Interviewer: The target is the Mop domain-containing protein from Leptospira perolatii.

Target sequence: MKTIERNQFYGKVKRIQKGAVNSAISILLKGDQEIVATITNQSVINLGLKSGSDVYALIKASFALLSTDLEQSISSENRLIGKVSSISKGAVNDEIVVEVNGGNKLTSIITSEARKDLNLIVGNDVCAFFNASSVILALD

Starting minibinder: SNRLPVRVEWPDGSEFSIRVRRGSSLDDVEFAMLSQMHEQQPALALKLRNVDRVAEKVYREFLAKEAQ

Computed backbone of the complex, before any changes:
Amino acid sequence: MKTIERNQFYGKVKRIQKGAVNSAISILLKGDQEIVATITNQSVINLGLKSGSDVYALIKASFALLSTDLEQSISSENRLIGKVSSISKGAVNDEIVVEVNGGNKLTSIITSEARKDLNLIVGNDVCAFFNASSVILALD
Amino acid sequence: SNRLPVRVEWPDGSEFSIRVRRGSSLDDVEFAMLSQMHEQQPALALKLRNVDRVAEKVYREFLAKEAQ
């Protein structure tokens, strides 16, 4: 049972692309969605990762950014499209929950000013972005 | 901004120190631990059940130090 608010996606390793120091790990999530994690080659060994391995991808909510431009070209390696399912307003920051296509839920924490600038309301289509280096892999 | 050293004790008996920014939430402390673990202790395998339990202990130690 999760006791800490974080993004946690179950998936299976699809492909491991080994680099000199780091490897890019493609992970297949439910609903045929895909993300990429960049981890050290040593971490690949320590976690015993290979094609088909079960993993959990952990992403800090404040590292998941949002855009309403669904066709936008963005330098981030990961893009997940979905709909805003809830907005919890705070004093400075707002918590935005996105129901991602395929069934996962993603939490993003952005400033109230950023939410207002994006004109986000429940039901809006959004794109969540995060870097491959922001993904931490864990085993069950 | 000030960062505090906080001790982490992993279930295999490993101990190490991480740096945590004052005012951090539980989520901030968890991710500070996870990211610094990858840098300092790359040989440790991450297990989800250990992450939650260890992060809560680390957060309690951080709060105690922050109150000093």

Designer: Every structure and every shift in binding described here is a computed prediction, and none has been checked by measurement.

Interviewer: The first step changes the binder from D to I at position 28. What happens?

Designer: D28, in the first helix, forms a salt bridge with target K60. Predicted affinity decreases sharply, and the variant has no reliable placement on the target. Isoleucine cannot pair with the lysine's charge, which probably matters in this design. The starting design remains the parent.

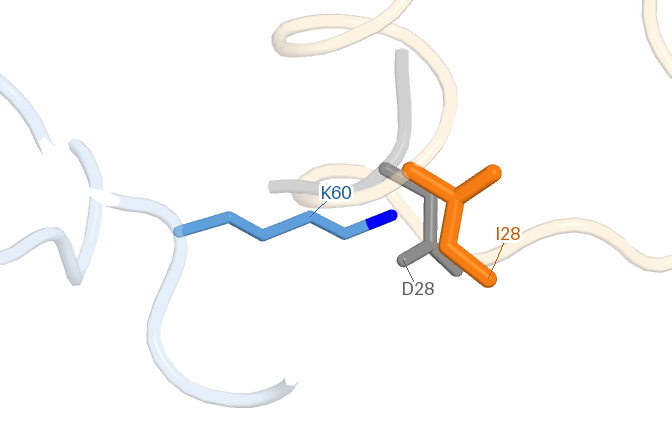
D to I at position 28, overlaid on the parent's pose, with the old side chain gray, the new one orange and target K60 blue. Here and below, any dashes link polar atoms that lie close in one sampled model; the text follows the consensus of the predictions, so the two can differ.

Interviewer: What about E to H at position 30, S to E at 35, L to D at 46 and K to R at 47, together?

Designer: In the first helix, E30 makes a salt bridge with target R6, and S35 grazes target I136. In the loop, L46 rests on target A138 and shares a backbone hydrogen bond with target L139, which binder K47 also touches. The set is predicted to be deleterious and is dropped. The binding mode becomes uncertain, and no single change can be blamed.

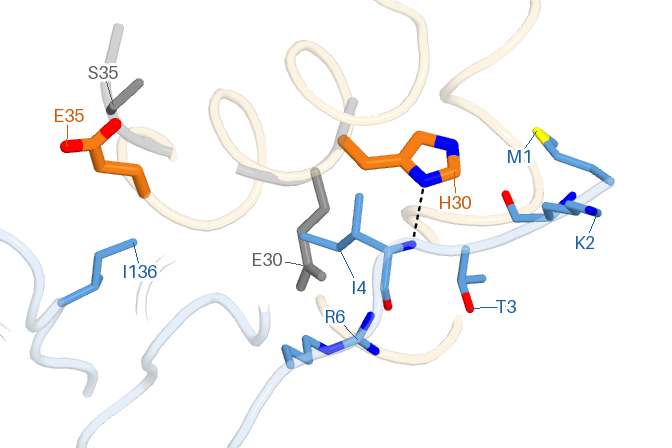
E to H at position 30 and S to E at 35, with target residues including I4, R6 and I136.

Interviewer: And F to L at position 31?

Designer: From the first helix, F31 lies against target R6, L58, I59, K60 and I136. Predicted affinity decreases, so the parent stays. No dependable pose emerges, but leucine may be too small to cover the patch beneath the ring.

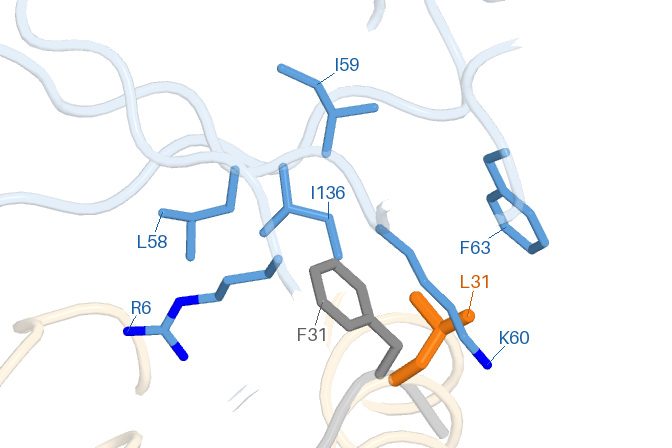
F to L at position 31, with target R6, L58, I59, K60, F63 and I136.

Interviewer: Next come D to W at position 27, L to Y at 34, L to S at 46 and K to I at 47.

Designer: D27 and L34, in the first helix, touch target I4 and I136 respectively, while the two loop residues meet target A138 and L139. Predicted affinity decreases greatly, and the set is discarded. With four changes and no trustworthy pose, the cause stays open.

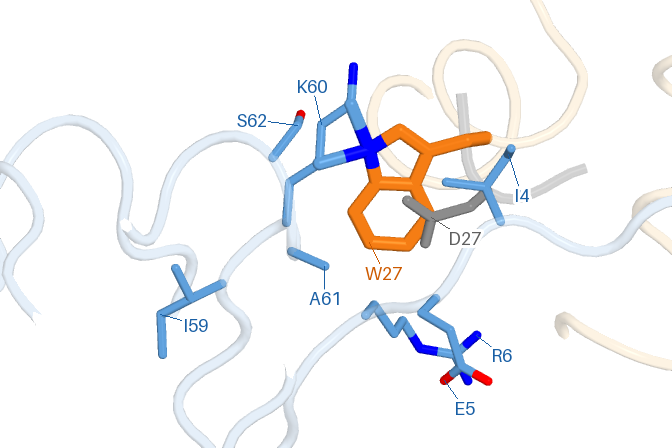
D to W at position 27, with target residues including I4, R6 and K60.

Interviewer: What does L to E at position 46 do alone?

Designer: L46 sits on target A138, its backbone bonded to target L139. The change is predicted to be strongly deleterious, so leucine stays. The model cannot place this variant reliably. A charged group is probably costly to bury against a small nonpolar residue.

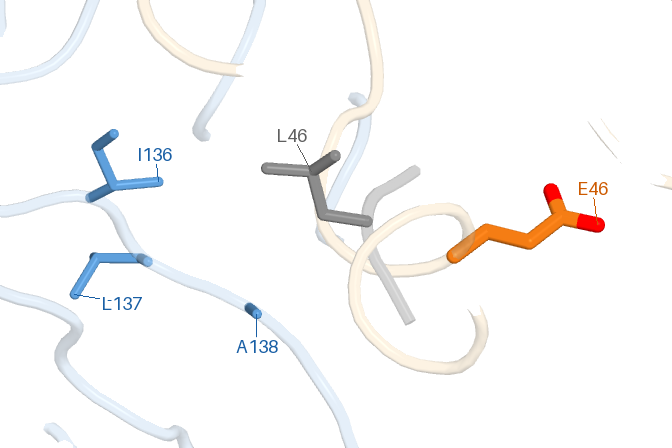
L to E at position 46, overlaid on the parent's pose, with target I136, L137 and A138.

Interviewer: How about F to W at position 31, S to I at 35, A to P at 45 and D to Q at 52?

Designer: F31 covers the patch around target L58, and S35 grazes target I136. Loop residue A45 skims target N46 and L47, and D52, in the second helix, pairs with target R6. Predicted affinity increases greatly, and this becomes the parent.

W31 now contacts target I4, L58, I59 and K60, and I35 reaches target K60 and F63. P45 meets target N46, and Q52 meets target T3. Elsewhere, binder D27 takes over the salt bridge to target R6 as E30 lets go, D28 releases target K60, H38 settles on target I136, and the P42 backbone bonds to target S43. Fuller nonpolar packing may explain the gain, though no one change can take the credit.

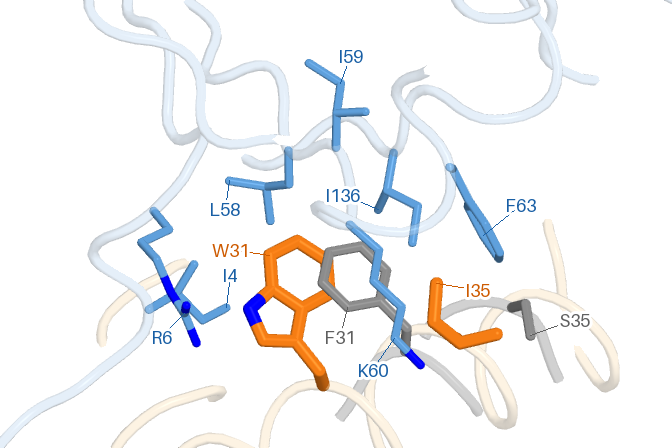
F to W at position 31 and S to I at 35, with target residues including I4, L58, K60 and F63.

Interviewer: What follows from H to L at position 38?

Designer: H38, in the first helix, leans on target I136. Predicted affinity decreases steeply, and histidine is kept. Leucine still touches that residue, but the binder shifts, regaining D28's salt bridge while losing D27's and the contacts of I35. Histidine's shape or polarity may help set the binder's orientation.

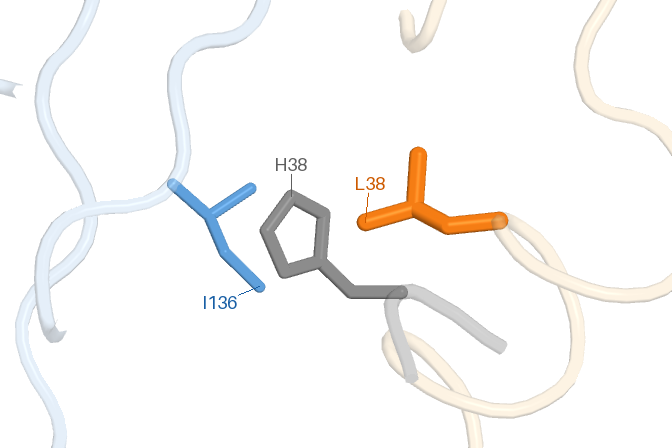
H to L at position 38, with target I136.

Interviewer: And L to F at position 48?

Designer: L48, in the second helix, nestles among target Y56, L58 and A138, with a backbone hydrogen bond to target L139. Phenylalanine is predicted to be highly deleterious and is rejected. Its placement is uncertain, but a rigid ring may be too bulky here.

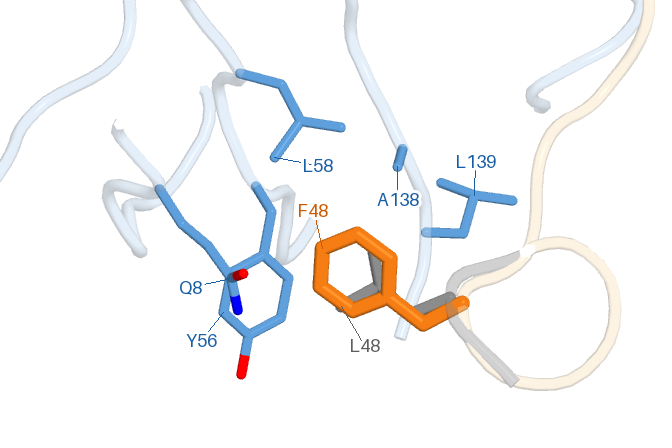
L to F at position 48, with target Q8, Y56, L58, A138 and L139.

Interviewer: What about K to E at position 47?

Designer: In this parent, K47 only brushes target L139 and D140. The change is predicted to be neutral and is not carried forward. Glutamate makes equally faint contact, which may be why reversing the charge matters so little.

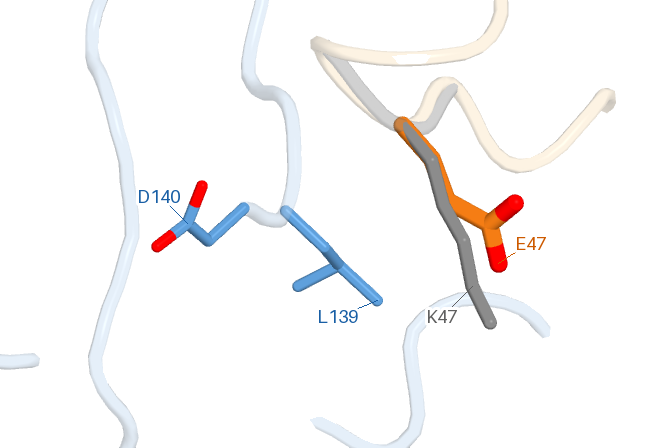
K to E at position 47, with target L139 and D140.

Interviewer: The next step is W to E at position 31.

Designer: W31 spans target I4, L58, I59 and K60. There is a large decrease in predicted affinity, so the parent stands. Glutamate hardly reaches target K60 and A61, while binder D27 loses its salt bridge and I35 leaves target F63. A nearby lysine apparently cannot compensate for the lost ring packing.

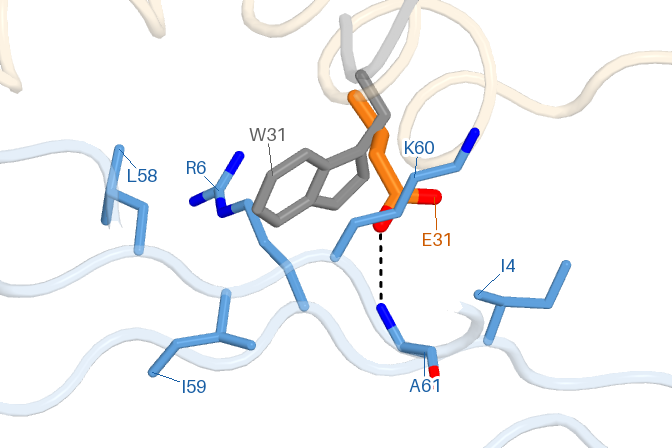
W to E at position 31, with target I4, R6, L58, I59, K60 and A61.

Interviewer: How does D to F at position 27 fare?

Designer: D27 holds the salt bridge to target R6. Predicted affinity decreases, and aspartate stays. The ring lies against target T3, I4 and R6, but that packing seems worth less than the charge pair.

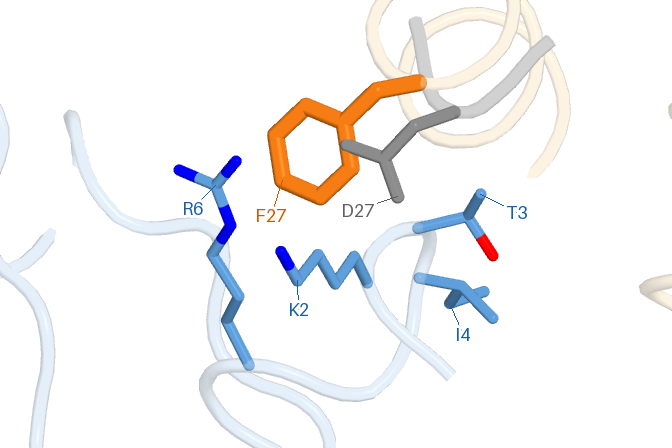
D to F at position 27, with target K2, T3, I4 and R6.

Interviewer: And L to Y at position 48?

Designer: L48 fits against target Y56, L58 and A138. The change is predicted to be strongly deleterious and is dropped. Tyrosine keeps the backbone bond, touches target Y56 and hydrogen bonds to target Q8, but loses target L58 and A138. As with phenylalanine, the ring probably has the wrong shape for the site.

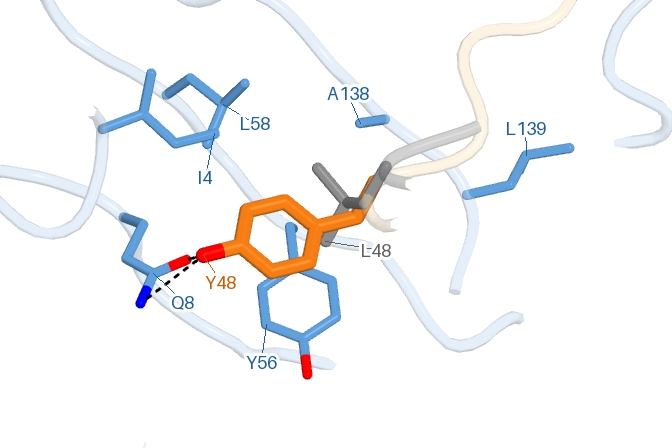
L to Y at position 48, with target residues including Q8, Y56, L58 and A138.

Interviewer: What about W to Q at position 31?

Designer: W31 covers target I4 and the stretch from L58 to K60. Predicted affinity decreases sharply, leaving the parent in place. No credible pose remains. Glutamine is uncharged, so glutamate's trouble was probably more than charge: both lack a broad nonpolar face.

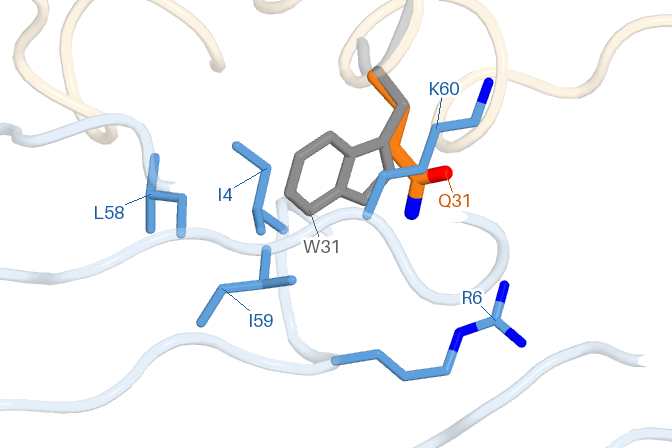
W to Q at position 31, overlaid on the parent's pose, with target I4, R6, L58, I59 and K60.

Interviewer: What does K to R at position 47 do alone?

Designer: K47 makes only glancing contact with target L139 and D140. Arginine is predicted to be beneficial and joins the parent. It rests on target L139 and hydrogen bonds to the backbone of target D140, plausibly through its longer reach. Its companions in the second step may have masked a benefit, though the parent also differed.

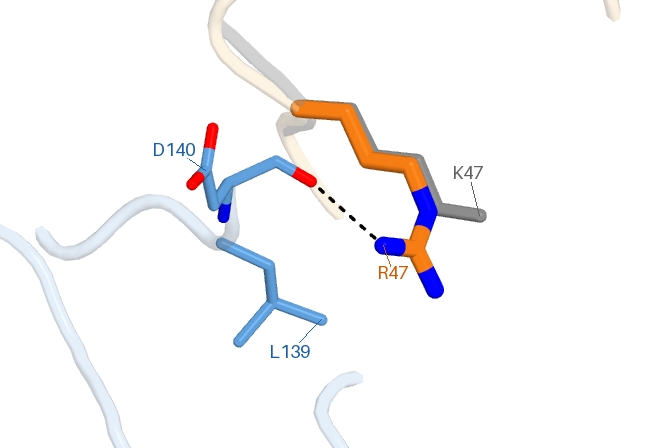
K to R at position 47, with target L139 and D140.

Interviewer: And H to L at position 38, on this parent?

Designer: H38 still sits on target I136. Predicted affinity again decreases greatly, so histidine remains. Leucine keeps that contact, but the binder shifts, and its E30, W31 and L34 all leave target I4. That supports an orienting role for histidine.

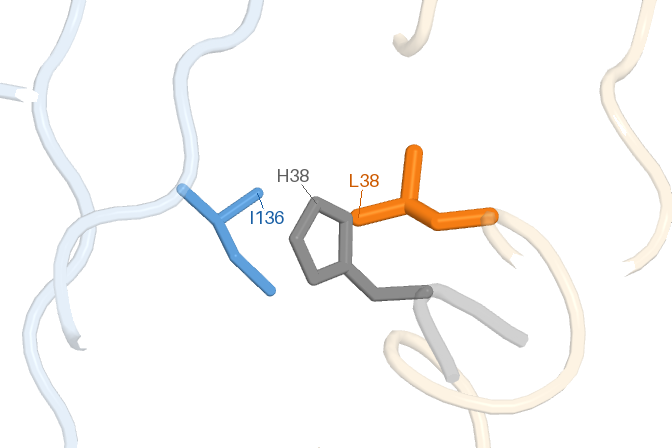
H to L at position 38, with target I136.

Interviewer: How about L to F at position 34?

Designer: L34 now touches target I4 and L58. The change is predicted to be severely deleterious and is not kept. Phenylalanine retains only target L58, and binder W31 also loses target I4, suggesting that the ring disturbs neighbouring packing.

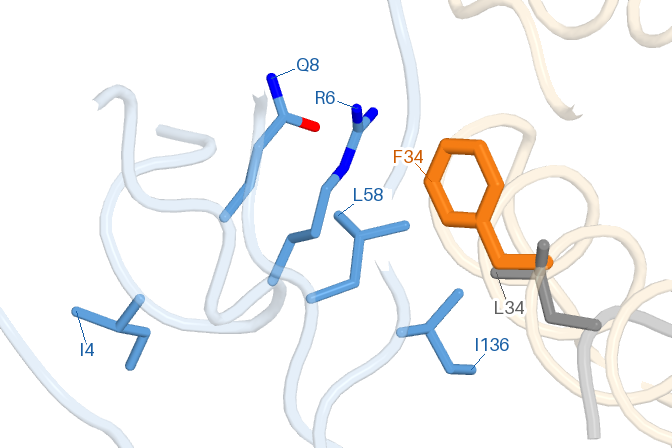
L to F at position 34, with target I4, R6, Q8, L58 and I136.

Interviewer: What happens with E to A at position 30?

Designer: E30 lies against target I4, with no salt bridge in this parent. Predicted affinity increases, and the change is kept. Alanine contacts target T3 and I4, binder L26 gains target M1 and T3, and D27 bonds to the backbone of target I4, although L34 loses target L58. Removing an unpaired charge and some bulk may let the target's N-terminal segment lie closer.

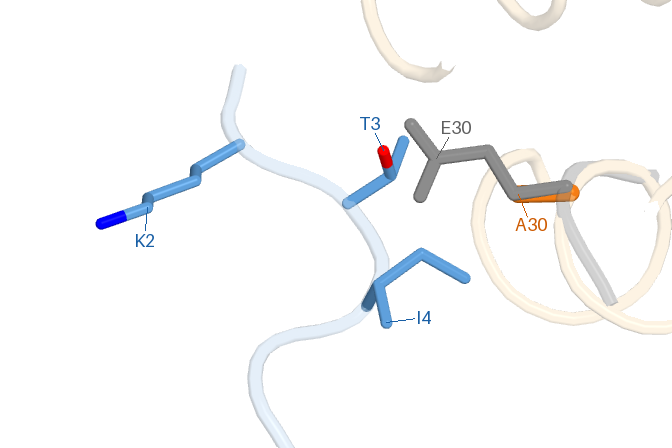
E to A at position 30, with target K2, T3 and I4.

Interviewer: Which design is best overall?

Designer: That one, with predicted affinity far above the start. It carries E to A at position 30, F to W at 31, S to I at 35, A to P at 45, K to R at 47 and D to Q at 52.

Final sequence: SNRLPVRVEWPDGSEFSIRVRRGSSLDDVAWAMLIQMHEQQPALPLRLRNVQRVAEKVYREFLAKEAQ

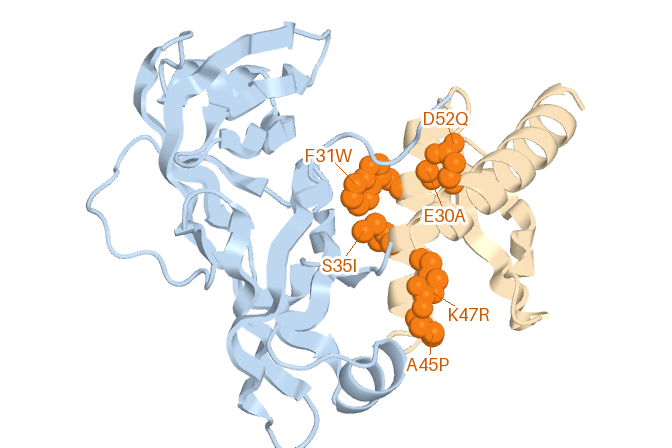
The final complex, with the target pale blue, the binder pale orange and side chains that differ from the start as orange spheres.

Interviewer: So what does this target want from a binder?

Designer: Along the binder's first helix, the predictions favor a large aromatic at 31 over target I4 and L58 to K60, aspartate at 27 to pair with target R6, a small residue at 30, leucine at 34 and histidine at 38 against target I136.

Further along, they favor leucines at 46 and 48, which touch target A138 while their backbones bond to target L139, with arginine between them. Binder I35, P45 and Q52 extend the interface, though their individual worth is unresolved.

The predictions argue against smaller or polar residues at 31, an acid at 46, leucine at 38, and aromatic rings at 27, 34 or 48. Nonpolar bulk appears to help only where its shape fits.